The target is a DUF2949 domain-containing protein from Oscillatoriales.

Target sequence: MKGNRHDNHILQFLQEELLISTSEIAVALRHFERSGGSLPMVLYQYGFVTIEQLSRIFDWQKYQMPICPVSTQAWIG

Starting minibinder sequence: SIIRELYETVVNYLEQNGVPERVKRIVVKDLRILARFAEEKPDEKELEKIVKVFIKMLEAFGIDEEIVESIEKELEKIVEEEKENN

Here is the predicted structure of the unmutated complex.
């Protein structure tokens, strides 16, 4: 039942650095679990980020590497 | 197309190098989405951005640096061949 605290860091980045709206983020979150892909790619699929912004998200993610070395877990659960 | 060739090259490398299945599955889906929604006939600059995203995605998923470097080298060959066919 505890929320995913690490998810807040990517959501903050999307809103504050890339200026993606909360409604766009909500759409992406609703669909990303069914997509089988990652949240950044769902944002790209729906046209909410450009390819340059997509590159910036993956760059940012690299700096946020969790203790587990192979992790998209912040975005998939 | 060139984007499909890039995608298939990455997938083949991940399969050959024993990348964990759960990571491979996510990467393959992300690459497929990118290949489907990227510009169909990218010019040289757009192609470079697409390749950059492929590499940054692999790095973001924590794929081993040596594997990522090998993939980057192969993608660069593909891009260079595309330039020569112009």
């Amino acid at each position: 039942m505890k929320g995913n605290r690490h998810d807040n860091h990517i959501l903050q980045f999307l809103q504050e650095e890339l200026l993606i709206s909360t409604s766009e983020i909500a759409v992406a979150l609703r669909h990303f679990e069914r997509s089988g892909g990652s949240l950044p790619m769902v944002l790209y699929q729906y046209g909410f980020v450009t390819i340059e912004q997509l590159s910036r998200i993956f760059d940012w993610q690299k700096y946020q590497m969790p203790i587990c070395p192979v992790s998209t877990q912040a975005w998939i659960g | 197309s060139i984007i499909r060739e890039l995608y298939e090259t990455v997938v083949n490398y991940l399969e050959q190098n024993g990348v964990p299945e759960r990571v491979k599955r996510i990467v393959v889906k992300d690459l497929r989405i990118l290949a489907r929604f990227a510009e169909e006939k990218p010019d040289e600059k757009e192609l470079e951005k697409i390749v950059k995203v492929f590499i940054k995605m692999l790095e973001a998923f924590g794929i081993d640096e040596e594997i990522v470097e090998s993939i980057e080298k192969e993608l660069e060959k593909i891009v260079e061949e595309e330039k020569e066919n112009n």

All structures and binding outcomes here are computed predictions, not laboratory measurements.

## Mutant 1: I26V

Would I26V help or hurt the starting binder's interaction with the target?

Result: Neither, really, according to the prediction. In binder helix 2, Ile26 rests against target Ile76. The smaller valine keeps that contact and also meets target Gly37 and Ser38, to no evident benefit. The starting design remains the template, the best design so far and the basis for the next mutant.

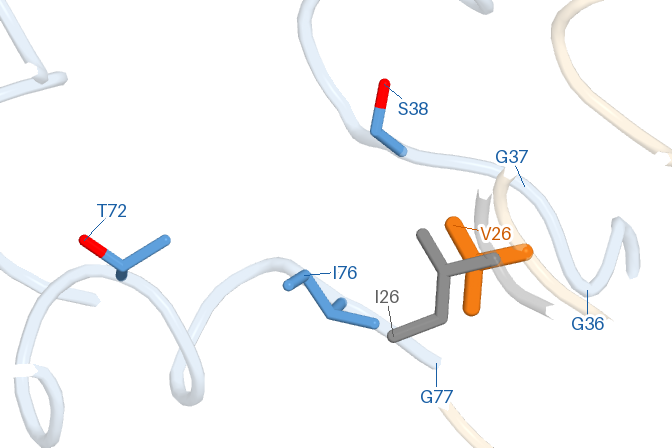
I26V near target Gly37, Ser38 and Ile76, with the old side chain gray, the new one orange and target residues blue. In every panel, a dashed line is a polar contact in that particular model; only those that persist from model to model count as bonds in the text.

## Mutant 2: Y13H

What is the expected binding outcome of Y13H relative to the template?

Result: Likely comparable. Neither tyrosine nor histidine makes lasting contact with the target from this site in binder helix 1, which may be why the swap matters little. Tyr13 stays.

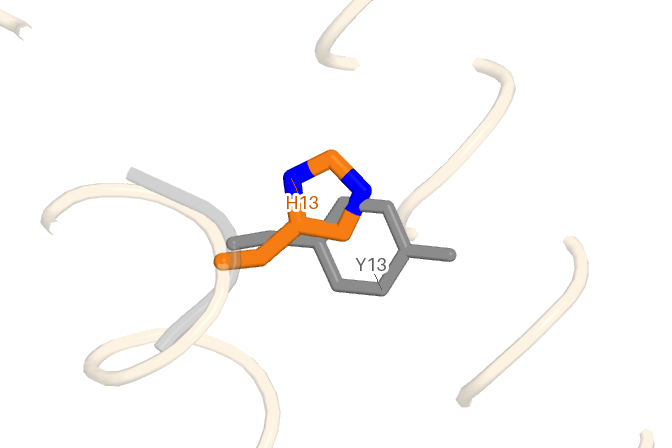
Y13H, with no target residue near enough to show.

## Mutant 3: F37L

Does F37L make the binder less effective at binding the target?

Result: No, it is predicted to be equally effective. Phe37, in binder helix 2, lies against target Tyr44 and Gln45, with a backbone hydrogen bond to Tyr44. Leucine loses the bond but touches both residues, suggesting that the aromatic ring is dispensable. The template is unchanged.

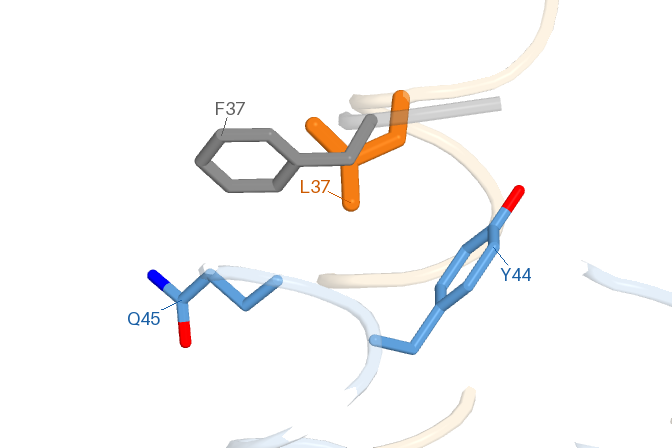
F37L beside target Tyr44 and Gln45.

## Mutant 4: I50V

How does I50V stack up against the template on binding?

Result: Roughly level in the model. Ile50, in binder helix 3, only grazes target Ile51, as does the shorter valine, so there seems little packing to lose. Ile50 stays.

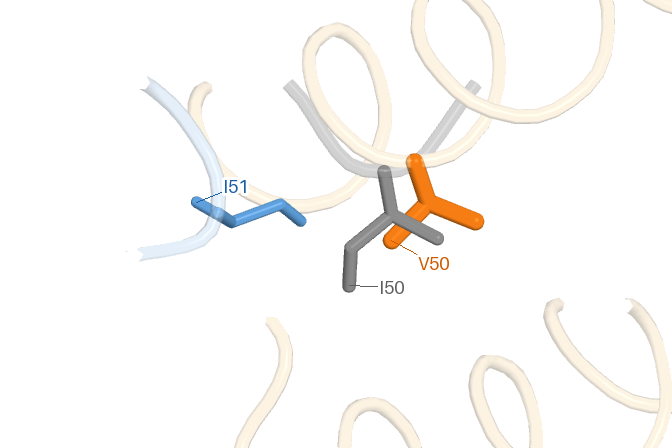
I50V beside target Ile51.

## Mutant 5: V23I and A38T

Would V23I with A38T help or hurt the interaction?

Result: Predicted binding hardly moves. Position 23 in binder helix 2 has no persistent target contact either way. In a binder loop, Ala38 just brushes target Tyr44, whereas threonine, which carries a hydroxyl, hydrogen-bonds to it. That bond may merely replace one to water. Neither mutation is kept.

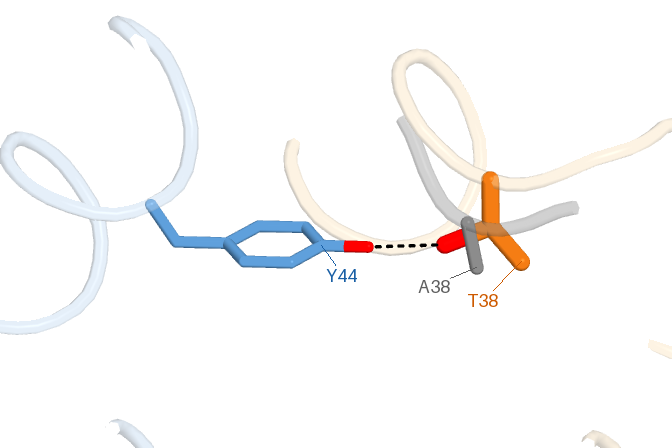
A38T beside target Tyr44.

## Mutant 6: F37P

What binding outcome is expected for F37P?

Result: Likely similar to the template. Proline in binder helix 2 gives up the hydrogen bond to target Tyr44 and the contact with Gln45, and only skims Tyr44. Binder Lys49 also stops packing against target Glu52. In possible compensation, binder Leu34 reaches target Ile51 and binder Lys56 hydrogen-bonds to target Ser55. Phe37 stays.

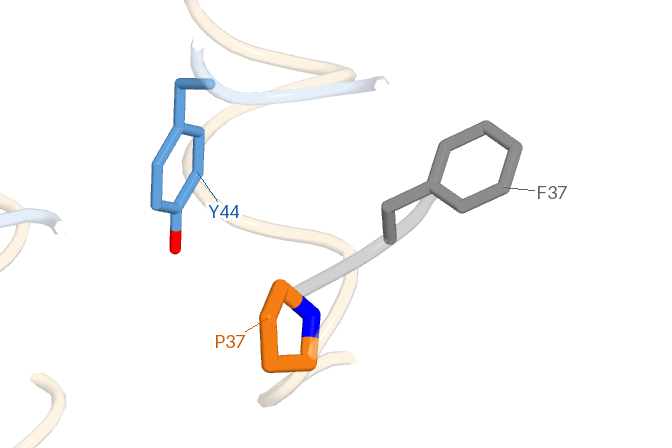
F37P near target Tyr44, with the old binder overlaid on the new pose.

## Mutant 7: K49Y and I50V

Do K49Y and I50V together make the binder less effective?

Result: Yes, it is predicted to bind less well. Lys49, in binder helix 3, touches target Ile51 and forms a salt bridge with Glu52. Uncharged tyrosine retains only packing against Glu52, while binder Val50 settles against target Ile51. Since I50V alone is neutral, the lost charge pair is the likelier cause. Both mutations are dropped.

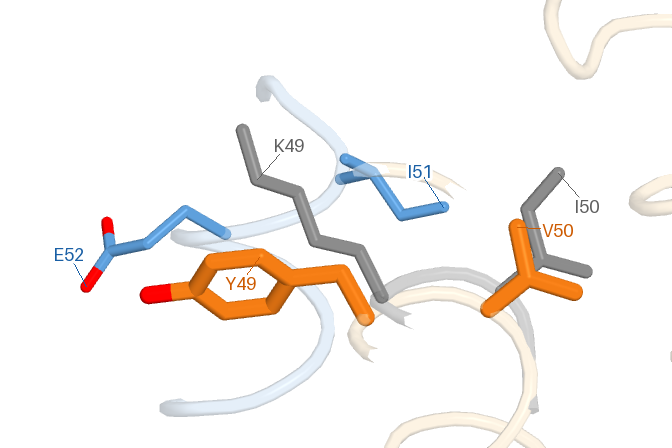
K49Y and I50V beside target Ile51 and Glu52.

## Mutant 8: F54M

How does F54M compare with the template on binding?

Result: Ahead of it, as computed. Neither phenylalanine nor methionine at this position in binder helix 3 steadily touches the target, so contacts do not explain the gain. The flexible methionine might suit the binder's own packing. F54M joins the template.

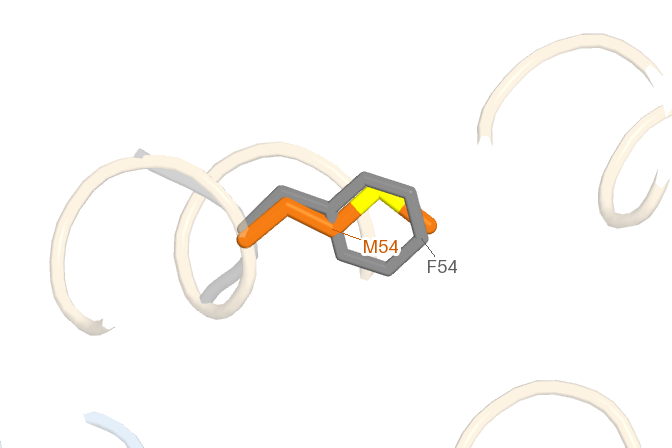
F54M, with no target residue within drawing range.

## Mutant 9: K29D and D30I

Would K29D with D30I help or hurt the interaction?

Result: They hurt predicted binding severely. In binder helix 2, Lys29 lies along target Ser35, Gly36 and Gly37. Binder Asp30 contacts target Gly37, Ser38 and Met41, hydrogen-bonding to both the backbone and side chain of Ser38. The mutant cannot be placed reliably on the target, so its contacts are unknown. Isoleucine's side chain cannot make those bonds, a plausible cause, but the charge reversal at binder position 29 may also contribute. Neither is kept.

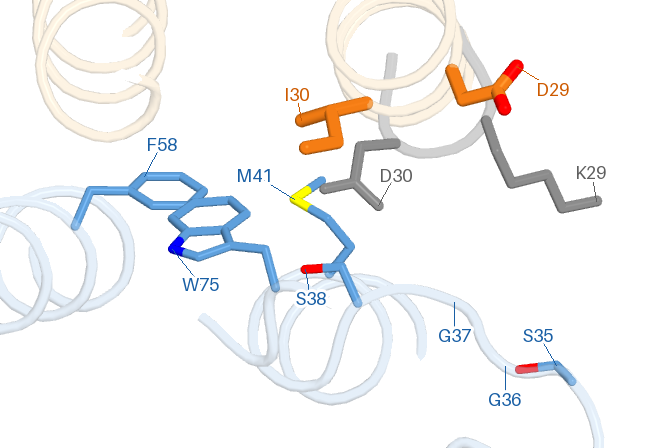
K29D and D30I with target residues including Ser35, Gly36, Gly37, Ser38 and Met41.

## Mutant 10: E46W

What is the expected effect of E46W on binding?

Result: Likely little change. Glu46, in binder helix 3, scarcely reaches target Ile51. Tryptophan lays its large ring against that hydrophobic side chain, yet brings no clear advantage. Glu46 stays.

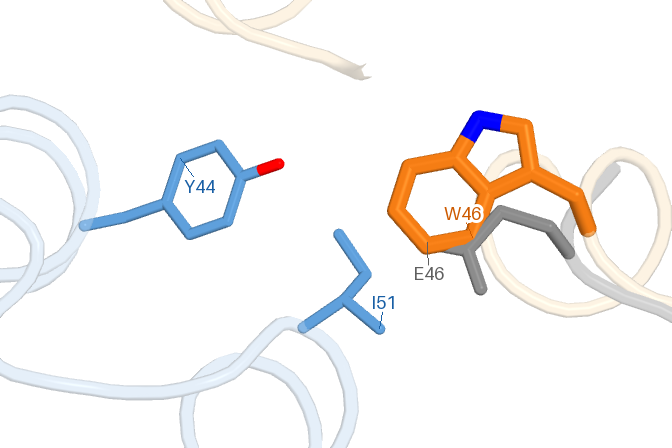
E46W near target Tyr44 and Ile51.

## Mutant 11: F37L

Does F37L weaken binding now that the template carries Met54?

Result: No, modelled binding is about equal. In this template, binder Phe37 leans only on target Gln45, while leucine meets Tyr44 too. The position again appears tolerant, and the mutation is not adopted.

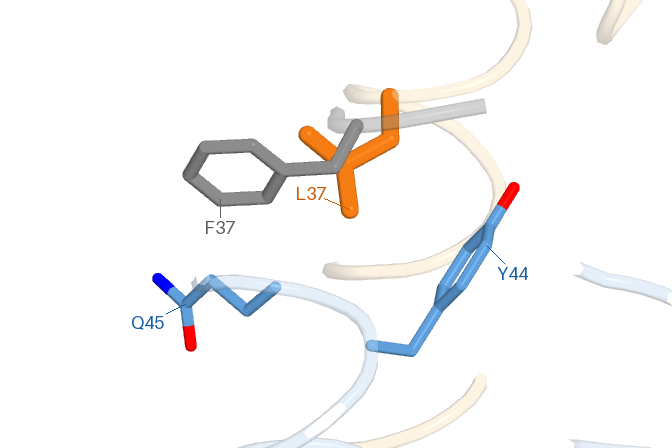
F37L next to target Tyr44 and Gln45.

## Mutant 12: V53I

How does V53I stack up against the template?

Result: Behind it in predicted binding. Val53, in binder helix 3, nestles among target Ile51, Leu54, Ser55 and Phe58, whereas isoleucine keeps only Ile51 and Ser55. Binder Leu34 also loses target Met41 and Tyr44, and binder Lys49 loses its packing against target Glu52. New contacts with target Gly37 and Tyr44 and a hydrogen bond to Ser55 apparently fail to compensate. The extra bulk may crowd the site and shift the binder. Val53 stays.

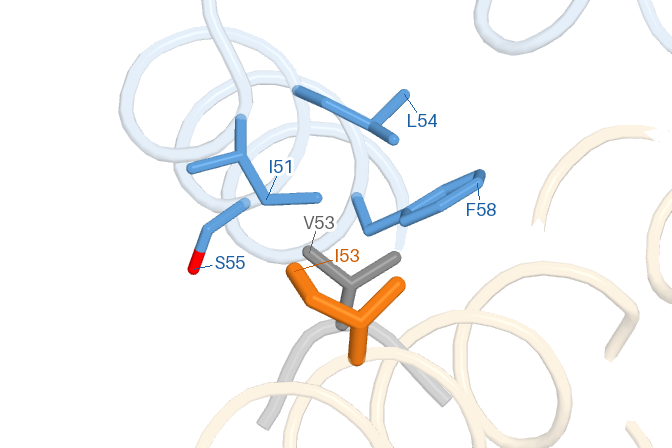
V53I among target Ile51, Leu54, Ser55 and Phe58.

## Mutant 13: G18P and K56R

Would G18P with K56R help or hurt the interaction?

Result: They are predicted to help. Binder loop position 18 makes no stable target contact before or after. In binder helix 3, Arg56 preserves lysine's packing and salt bridge with target Asp59, and elsewhere binder Ile26 gains target Gly37. Proline may stiffen the loop, or arginine may pair better with the carboxylate, but neither is tested alone. Both enter the template.

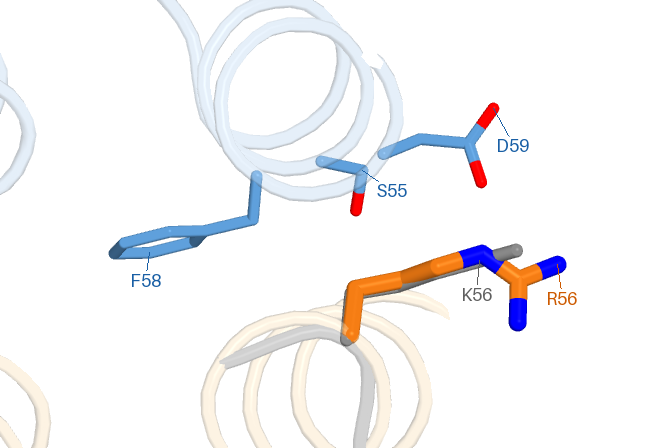
K56R near target Ser55, Phe58 and Asp59.

## Mutant 14: V53A

What binding outcome is expected for V53A?

Result: Likely on a par with the template. Alanine loses valine's contacts with target Leu54 and Phe58, keeps Ile51 and makes a backbone hydrogen bond to Ser55. Binder Arg56 now touches that serine too. The site seems to accept a smaller residue more readily than a larger one. Val53 stays.

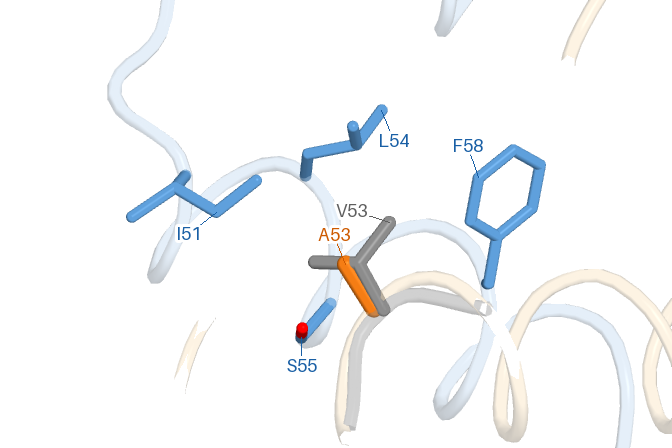
V53A among target Ile51, Leu54, Ser55 and Phe58.

## Mutant 15: K29S and V53A

Do K29S and V53A make the binder less effective?

Result: No, it is expected to bind about as well. Binder Lys29 touches target Gly36 and Gly37. Serine contacts only Gly36 but hydrogen-bonds to its backbone, which glycine leaves accessible. Binder Ala53 and Arg56 behave as with V53A alone, so K29S also appears neutral. Neither mutation is kept.

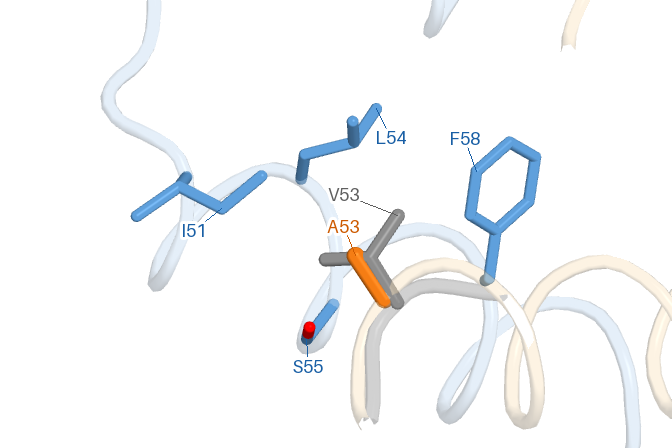
V53A facing target Ile51, Leu54, Ser55 and Phe58.

## Mutant 16: A38V and V53T

How does A38V with V53T compare with the template?

Result: Roughly level in computed binding. Valine at binder position 38 turns a glancing touch on target Tyr44 into packing. Binder Thr53, polar but shaped like valine, retains target Ile51, Leu54, Ser55 and Phe58, consistent with size mattering more than polarity here. The template is unchanged.

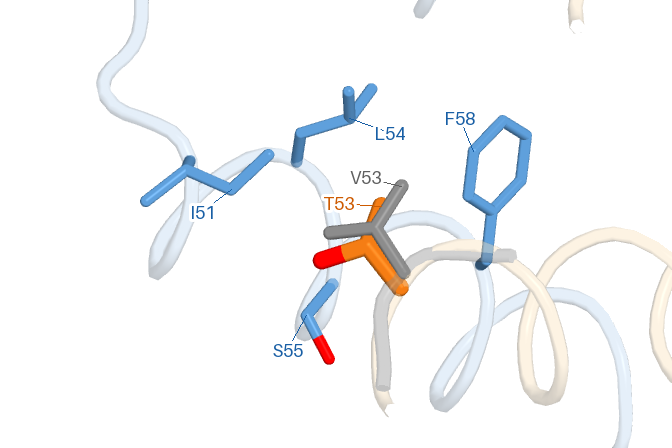
V53T among target Ile51, Leu54, Ser55 and Phe58.

## What the target wants

The best design carries G18P, F54M and K56R. It is predicted to bind better than the start, with a confidently modelled interface.

Final sequence: SIIRELYETVVNYLEQNPVPERVKRIVVKDLRILARFAEEKPDEKELEKIVKVMIRMLEAFGIDEEIVESIEKELEKIVEEEKENN

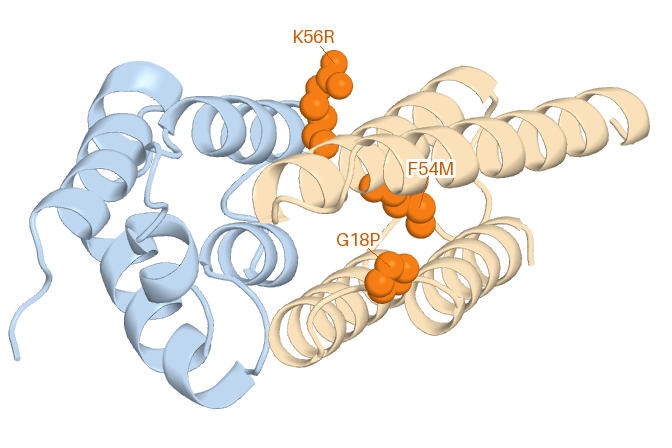
The final complex, with the target pale blue, the binder pale orange and the G18P, F54M and K56R side chains as orange spheres.

The predictions favor an interface built on binder helices 2 and 3. Helix 2 supplies a hydrogen-bond acceptor, Asp30, for target Ser38. Its hydrophobic Ile26, Ile33 and Leu34 together cover target Ile76, Met41, Tyr44 and Gln45.

On helix 3, they favor a residue no larger than valine at position 53, flanked by positive charges at 49 and 56 for target Glu52 and Asp59. Binder Met57 and Ala60 cover target Phe58, and binder Glu59 pairs with target Lys62, although these positions are never varied. Away from the contacts, binder Met54 is favored, as is Pro18 when combined with Arg56.

Binder position 37 is tolerant, and extra contacts at 38 or 46 bring no clear predicted gain. The changes to avoid are enlarging Val53, trading Lys49's charge for tyrosine, and combining an acidic residue at 29 with a hydrophobic one at 30.